# Reading mutations in a minibinder against MJ1679

The target is the uncharacterized protein MJ1679 from Methanocaldococcus jannaschii: MIEEEITLKIPKSIVNQIDELIKEGYFSSRDEFVRYAVRESLTEIAISKKMSREECKKIWEEYKIRKKDIKIDEKEIEELLDEVDKEWKKWKKLKLK

The starting binder is a 94-residue minibinder: SEADEAQEAKTTRRAMDLKARARAIEAFLNSNEELSEEIKAKIRSLFARILAKAERLFQAIFQTPPGEQGRLIKNFNRIYDKFAALSDELLALQ

Modelled complex:
Amino acid sequence: MIEEEITLKIPKSIVNQIDELIKEGYFSSRDEFVRYAVRESLTEIAISKKMSREECKKIWEEYKIRKKDIKIDEKEIEELLDEVDKEWKKWKKLKLK
Amino acid sequence: SEADEAQEAKTTRRAMDLKARARAIEAFLNSNEELSEEIKAKIRSLFARILAKAERLFQAIFQTPPGEQGRLIKNFNRIYDKFAALSDELLALQ
């Protein structure tokens, strides 16, 4: 994988806000924050070209389901992501053979 | 608020993109003659489990007050990113 270095100047007040998030445990480093923010922006732009905000608002309003409490266990999410990574690596290895 | 509406649009776009990707995966698996039926079944199961969790997270976000959605949205985006990356790898075999 080829990586390129980018150097940025960011207002001090914004850097302070990033550092506060790191202190609170949301990110482990400034690099992690920036990588996340870049990926979020690129994903949003790419997908927004496919659907207008008006279309999204209509879909959101159609999904108003008010009957049941849905509870999410974050441990199950971590376990799922770990399982998926292991299974995918295994299958790629077999298929390449 | 406008910030809330923008976030709703972002999450909705990703949810709909997941559905579109799932249809593309199924079309690929149905037409592919190189992968065994055993491997195809495993691939379907893997994507189905990811998609099921994404759907539950999407519903949970909708039913949660905006000020409390942040962690749910972060986890939904993680699930989306995984699904998208794996589907890209699979469909590159075409």

The binder's first helix lies against target Ile47, Met51, Cys56, Ile59 and Trp60, with salt bridges to nearby Glu40 and Glu44. Its second and third helices follow a hydrophobic stretch of the target from Ile70 to Trp91, bordered by acidic side chains. The end of helix 2 also reaches target Trp60 and Tyr63.

All structures and binding outcomes here are computed from models of the complex, not measured. Each candidate adds mutations to the current lead, which at first is the starting binder.

## Alanine 6 to tyrosine, arginine 49 to lysine

Is this candidate likely to gain or lose affinity?

Prediction: Likely to lose affinity. Binder Tyr6 finds a hydrogen bond to target Tyr36, but Lys49 on helix 2 bridges only to target Glu83, where arginine also reached Glu87. Keeping the charge may not replace arginine's broader reach.

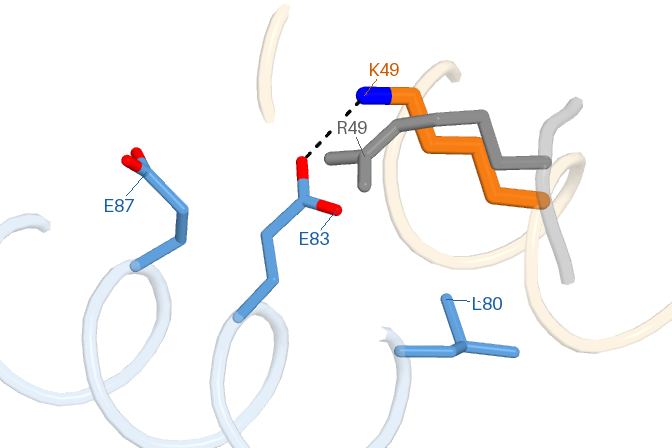
Arginine 49 to lysine, with the old side chain gray, the new one orange, and target Leu80, Glu83 and Glu87 blue. Only one of the repeated predictions is pictured each time, with dashes for its possible hydrogen bonds; some don't hold up in repeat predictions, and the text doesn't count them.

## Arginine 14 to asparagine, tyrosine 80 to leucine

Is this candidate worth synthesizing for tighter binding?

Prediction: No, it probably binds worse. Binder position 14 loses its salt bridge to target Glu40, and position 80 gives up a faint touch on target Thr43 and Ile47. The binder shifts, perhaps because helix 1 has lost a tether.

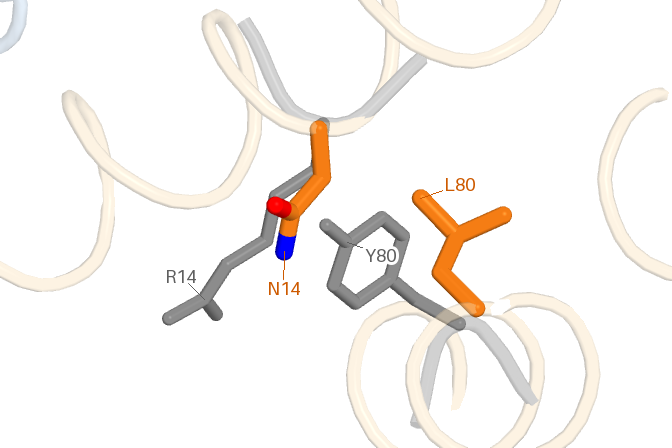
Arginine 14 to asparagine and tyrosine 80 to leucine, with the old binder laid onto the new pose.

## Arginine 13 to tryptophan, arginine 49 to tyrosine

What is the call on this pair: keep, cut or indifferent?

Prediction: Cut; predicted binding worsens greatly. Binder Arg13 paired with target Glu44, hydrogen-bonded to the Met51 backbone and lay against Ile47, while binder Arg49 bridged target Glu83 and Glu87. Aromatic rings cannot supply those charges, although the candidate's placement is too uncertain to show new contacts.

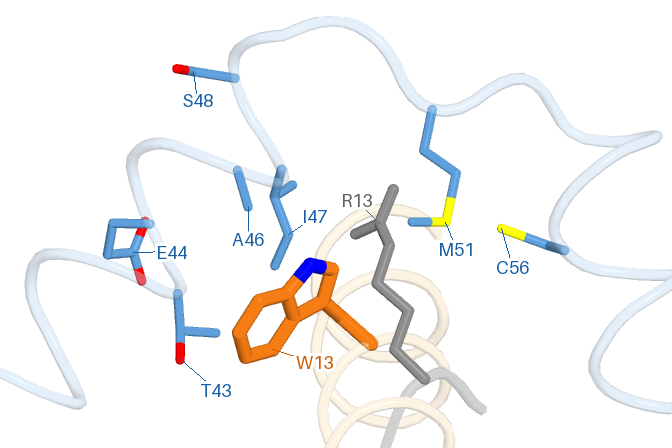
Arginine 13 to tryptophan among target Glu44, Ile47, Ser48, Met51 and Cys56.

## Arginine 14 to serine, arginine 78 to phenylalanine

Do these mutations give better affinity than the current lead has?

Prediction: No, much poorer affinity is expected. The arginines formed salt bridges with target Glu40 and Glu78, respectively. No reliable binding arrangement emerges, plausibly because neither replacement complements the acidic surface.

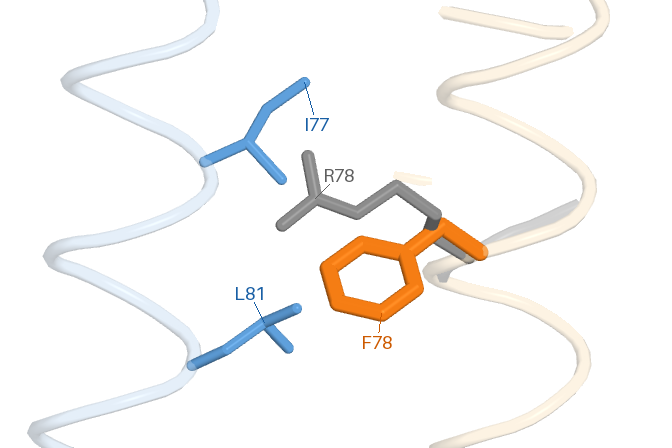
Arginine 78 to phenylalanine near target Ile77 and Leu81, with the old binder laid onto the new pose.

## Arginine 49 to proline, glutamine 63 to arginine

Is affinity likely to rise or fall with these mutations?

Prediction: Likely to fall sharply. Proline removes the charge that paired with target Glu83 and Glu87 and, lacking a backbone amide hydrogen, probably disrupts helix 2. Binder Gln63 rested on target Ile70, but neither new residue can be placed reliably.

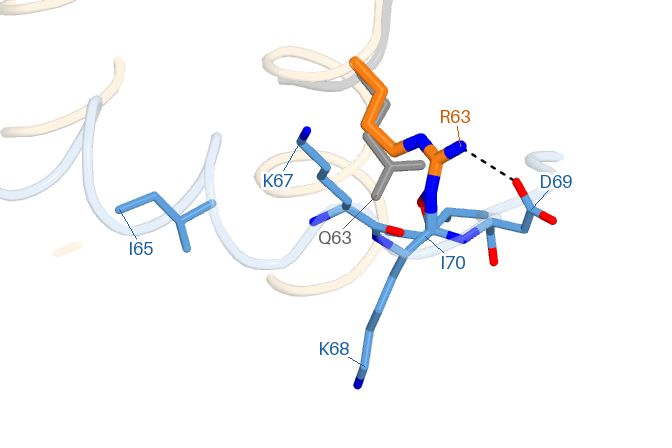
Glutamine 63 to arginine near target Ile65, Lys67, Lys68, Asp69 and Ile70.

## Lysine 42 to leucine, glutamine 63 to asparagine

If tighter binding is the goal, is this pair worth making?

Prediction: Probably not; modelled binding looks unchanged. Binder Leu42 meets target Trp91, where lysine had no steady partner. Binder Asn63 leaves target Ile70 for Ile65 and backbone hydrogen bonds to Arg66 and Lys67. The new contacts bring no evident benefit.

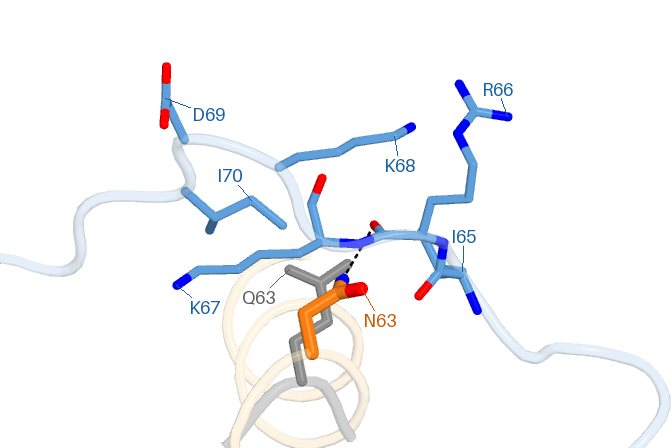
Glutamine 63 to asparagine beside the target stretch from Ile65 to Ile70.

## Leucine 72 to phenylalanine, lysine 74 to tyrosine

Keep, cut or indifferent for these helix 3 mutations?

Prediction: Indifferent; computed binding is flat, so the current lead stays. Binder Phe72 covers target Ile72 as leucine did, and binder Tyr74 settles against target Tyr26, which lysine only grazed. Binder Ala60 loses target Ile72, possibly offsetting any gain.

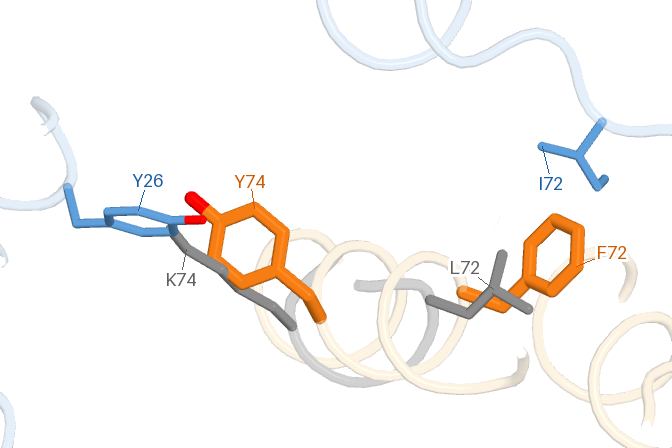
Leucine 72 to phenylalanine and lysine 74 to tyrosine, with target Tyr26 and Ile72.

## Alanine 6 to tyrosine, glutamine 63 to tyrosine

Does this candidate have better affinity than the current lead?

Prediction: No, poorer affinity is predicted. Binder Tyr6 replaces a marginal contact with a hydrogen bond to target Glu44, and binder Tyr63 adds target Ile65 to Ile70. However, binder Ala60 and Phe62 lose target Ile70 and Tyr63, respectively, suggesting that added bulk disturbs existing packing.

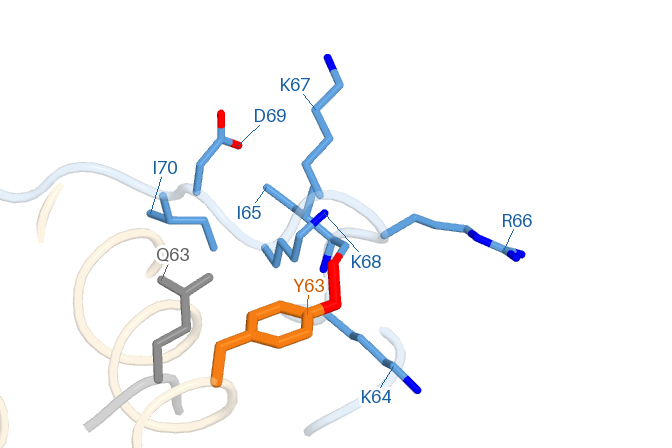
Glutamine 63 to tyrosine beside the target stretch from Lys64 to Ile70.

## Glutamate 8 to glutamine, phenylalanine 58 to methionine

Is this candidate likely to gain or lose affinity?

Prediction: Likely neither; affinity probably holds. Binder Gln8 stays against target Trp60 and adds a hydrogen bond. Binder Met58 only brushes target Tyr63, whereas phenylalanine lay against both rings. The effects may cancel, and neither mutation is retained.

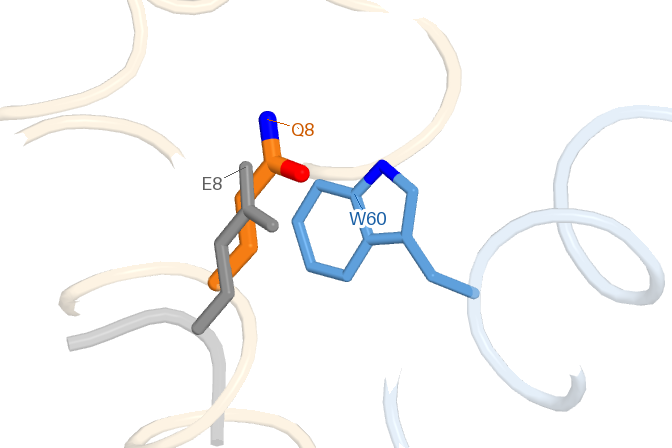
Glutamate 8 to glutamine beside target Trp60.

## Glutamate 89 to tyrosine, leucine 93 to tryptophan

Does this pair merit synthesis for tighter binding?

Prediction: No, it probably binds slightly worse. Binder Trp93 adds target Leu94 to its Lys95 contact, and binder Tyr89 reaches target Trp91. That may not repay the loss of glutamate's hydrogen bond to target Trp88 and salt bridge to Lys92.

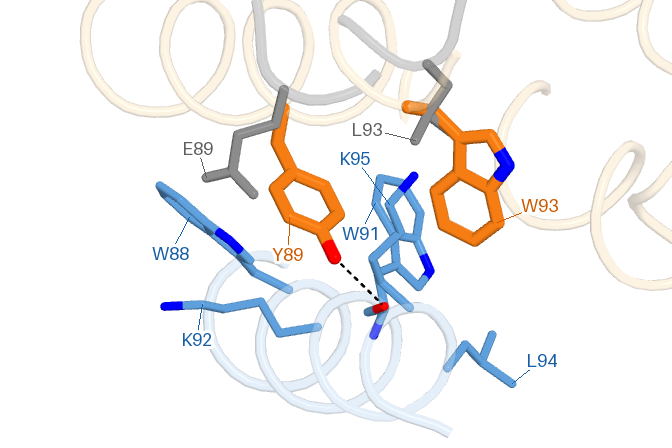
Glutamate 89 to tyrosine and leucine 93 to tryptophan, with target Trp88, Trp91, Lys92, Leu94 and Lys95.

## Leucine 46 to isoleucine, isoleucine 50 to leucine

What is the call on this swap: keep, cut or indifferent?

Prediction: Keep; predicted binding improves, and this becomes the current lead. Both helix 2 positions still touch target Val84, but Ile46 adds target Glu87 and Trp88, and Leu50 adds target Leu80. Since these side chains are isomers, better shape matching is the likely reason.

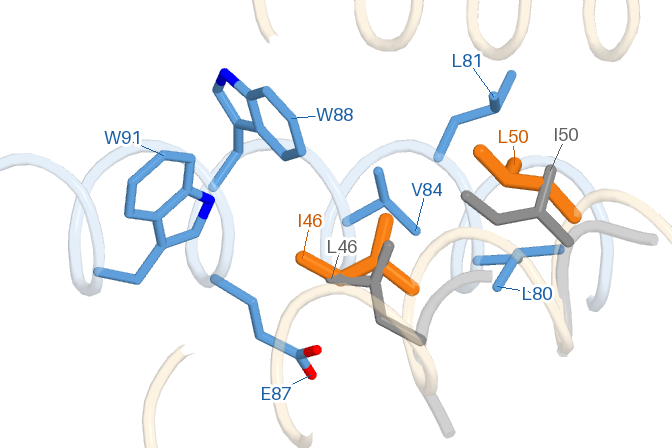
Leucine 46 to isoleucine and isoleucine 50 to leucine, with target Leu80, Val84, Glu87 and Trp88.

## Alanine 84 to serine, aspartate 88 to tryptophan

Do these mutations improve on the current lead's affinity?

Prediction: No, about equal affinity is expected. Neither original residue had a steady target contact. Binder Ser84 now skims target Arg39 and Thr43, and binder Trp88 leans on that arginine, but helix 3 loses packing on target Glu74 and Val84. The pair is set aside.

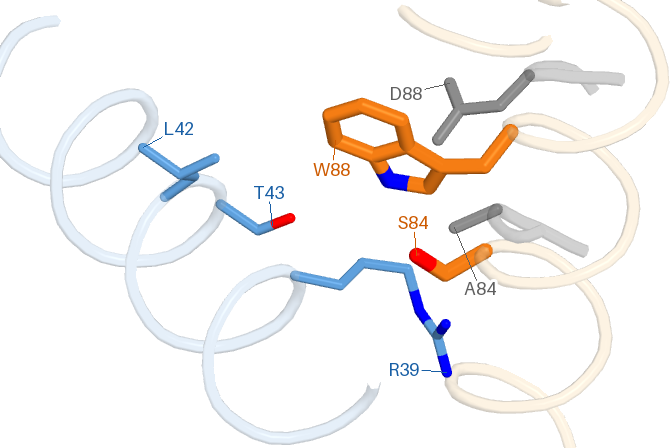
Alanine 84 to serine and aspartate 88 to tryptophan, with target Arg39, Leu42 and Thr43.

## Arginine 49 to methionine, leucine 93 to tryptophan

Is a gain or a loss of affinity more likely here?

Prediction: A slight loss is likely. Binder Met49 still touches target Leu80 but cannot form arginine's salt bridges to Glu83 and Glu87. Binder Trp93 engages target Lys95 more fully than leucine did, apparently without compensating.

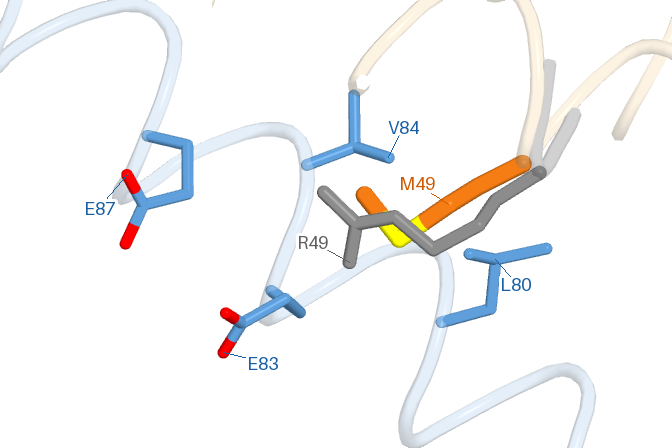
Arginine 49 to methionine beside target Leu80, Glu83, Val84 and Glu87.

## Phenylalanine 62 to alanine, leucine 86 to asparagine

Is this candidate worth synthesizing for tighter binding?

Prediction: Yes, it likely binds better, and it becomes the current lead. Binder Ala62 still meets target Trp60 and Tyr63, and binder Asn86 still meets target Trp88. Binder Phe58 gains target Ile59 and Trp60, while binder Gln63 bonds to the target Tyr63 backbone. Less bulk may let helix 2 sit closer, though neither mutation is tested alone.

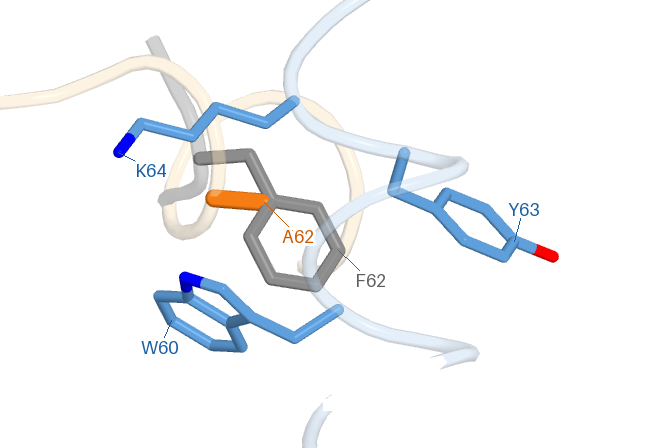
Phenylalanine 62 to alanine beside target Trp60, Tyr63 and Lys64.

## Threonine 12 to valine, lysine 82 to arginine

Keep, cut or indifferent for this candidate?

Prediction: Indifferent; modelled binding is flat, and neither mutation carries forward. Binder Val12 adds target Trp60 to Cys56 and Ile59. Binder Arg82 preserves the salt bridge to target Asp85 but loses Val84. Both seem to do much the same job as their predecessors.

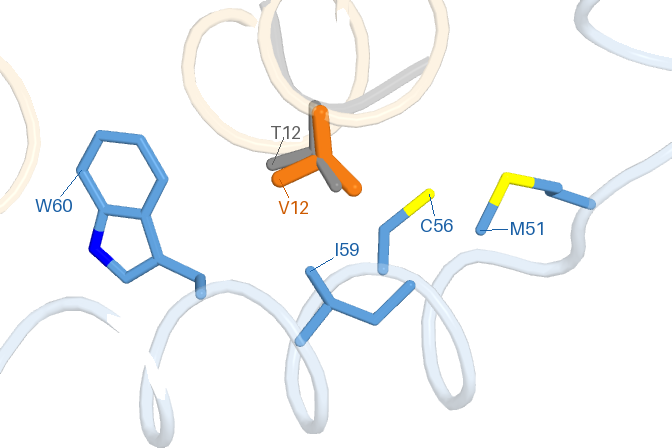
Threonine 12 to valine among target Met51, Cys56, Ile59 and Trp60.

## Arginine 71 to tyrosine, leucine 93 to tyrosine

Does this pair give better affinity than the current lead has?

Prediction: No, slightly poorer affinity is predicted. Binder Tyr71 has no lasting partner, whereas arginine formed a salt bridge with target Glu74. Binder Tyr93 turns a glancing contact with target Lys95 into packing, but binder Leu35 loses that same lysine.

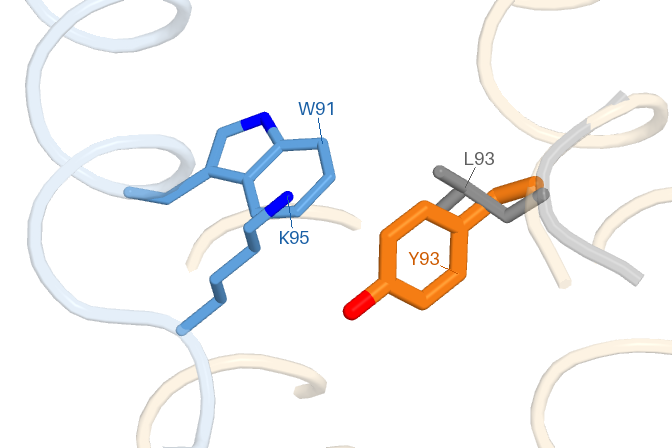
Leucine 93 to tyrosine near target Trp91 and Lys95.

## Alanine 15 to leucine, lysine 53 to methionine

Is this candidate likely to gain or lose affinity?

Prediction: Likely to gain slightly, so both mutations are kept. Binder Leu15 reaches target Tyr63, which alanine did not. Binder Met53 gives up the salt bridge to target Glu76 but lies along Glu76, Ile77 and Leu80. Binder Arg56 takes over that bridge, which may make the lost charge affordable.

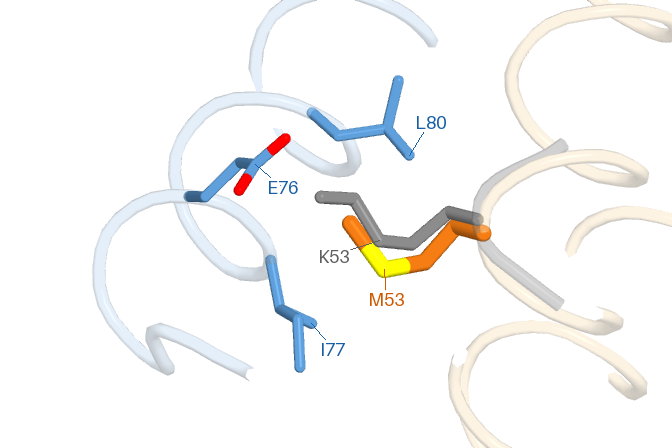
Lysine 53 to methionine beside target Glu76, Ile77 and Leu80.

## What this target wants from a binder

The best design overall is: SEADEAQEAKTTRRLMDLKARARAIEAFLNSNEELSEEIKAKIRSIFARLLAMAERLFQAIAQTPPGEQGRLIKNFNRIYDKFAANSDELLALQ

It carries Leu15, Ile46, Leu50, Met53, Ala62 and Asn86, and is predicted to bind far better than the start, with a confidently modelled interface.

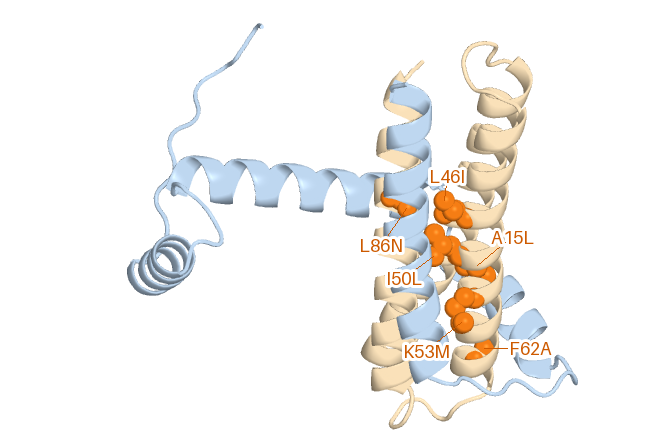
The final complex, with the target pale blue, the binder pale orange and side chains that differ from the start as orange spheres.

The predictions favor well-fitted nonpolar side chains at binder positions 46, 50 and 53, against target Ile77, Leu80, Val84 and Trp88. Around target Trp60 and Tyr63, they favor leucine at binder position 15 and a small residue at 62, the latter alongside asparagine at 86. These mutations arrive in pairs, so individual credit is uncertain.

They also favor keeping binder Arg13, Arg14, Arg49, Arg71 and Arg78 opposite the target's glutamates, and binder Glu89 opposite target Lys92. Every candidate that replaces one of these fares worse, though always with a second mutation present.

The models argue against proline within helix 2, tyrosine at binder position 6 and large aromatics at 93. Extra contacts at the edge of the site do little for predicted affinity, while a closer hydrophobic fit that preserves these salt bridges appears to do more.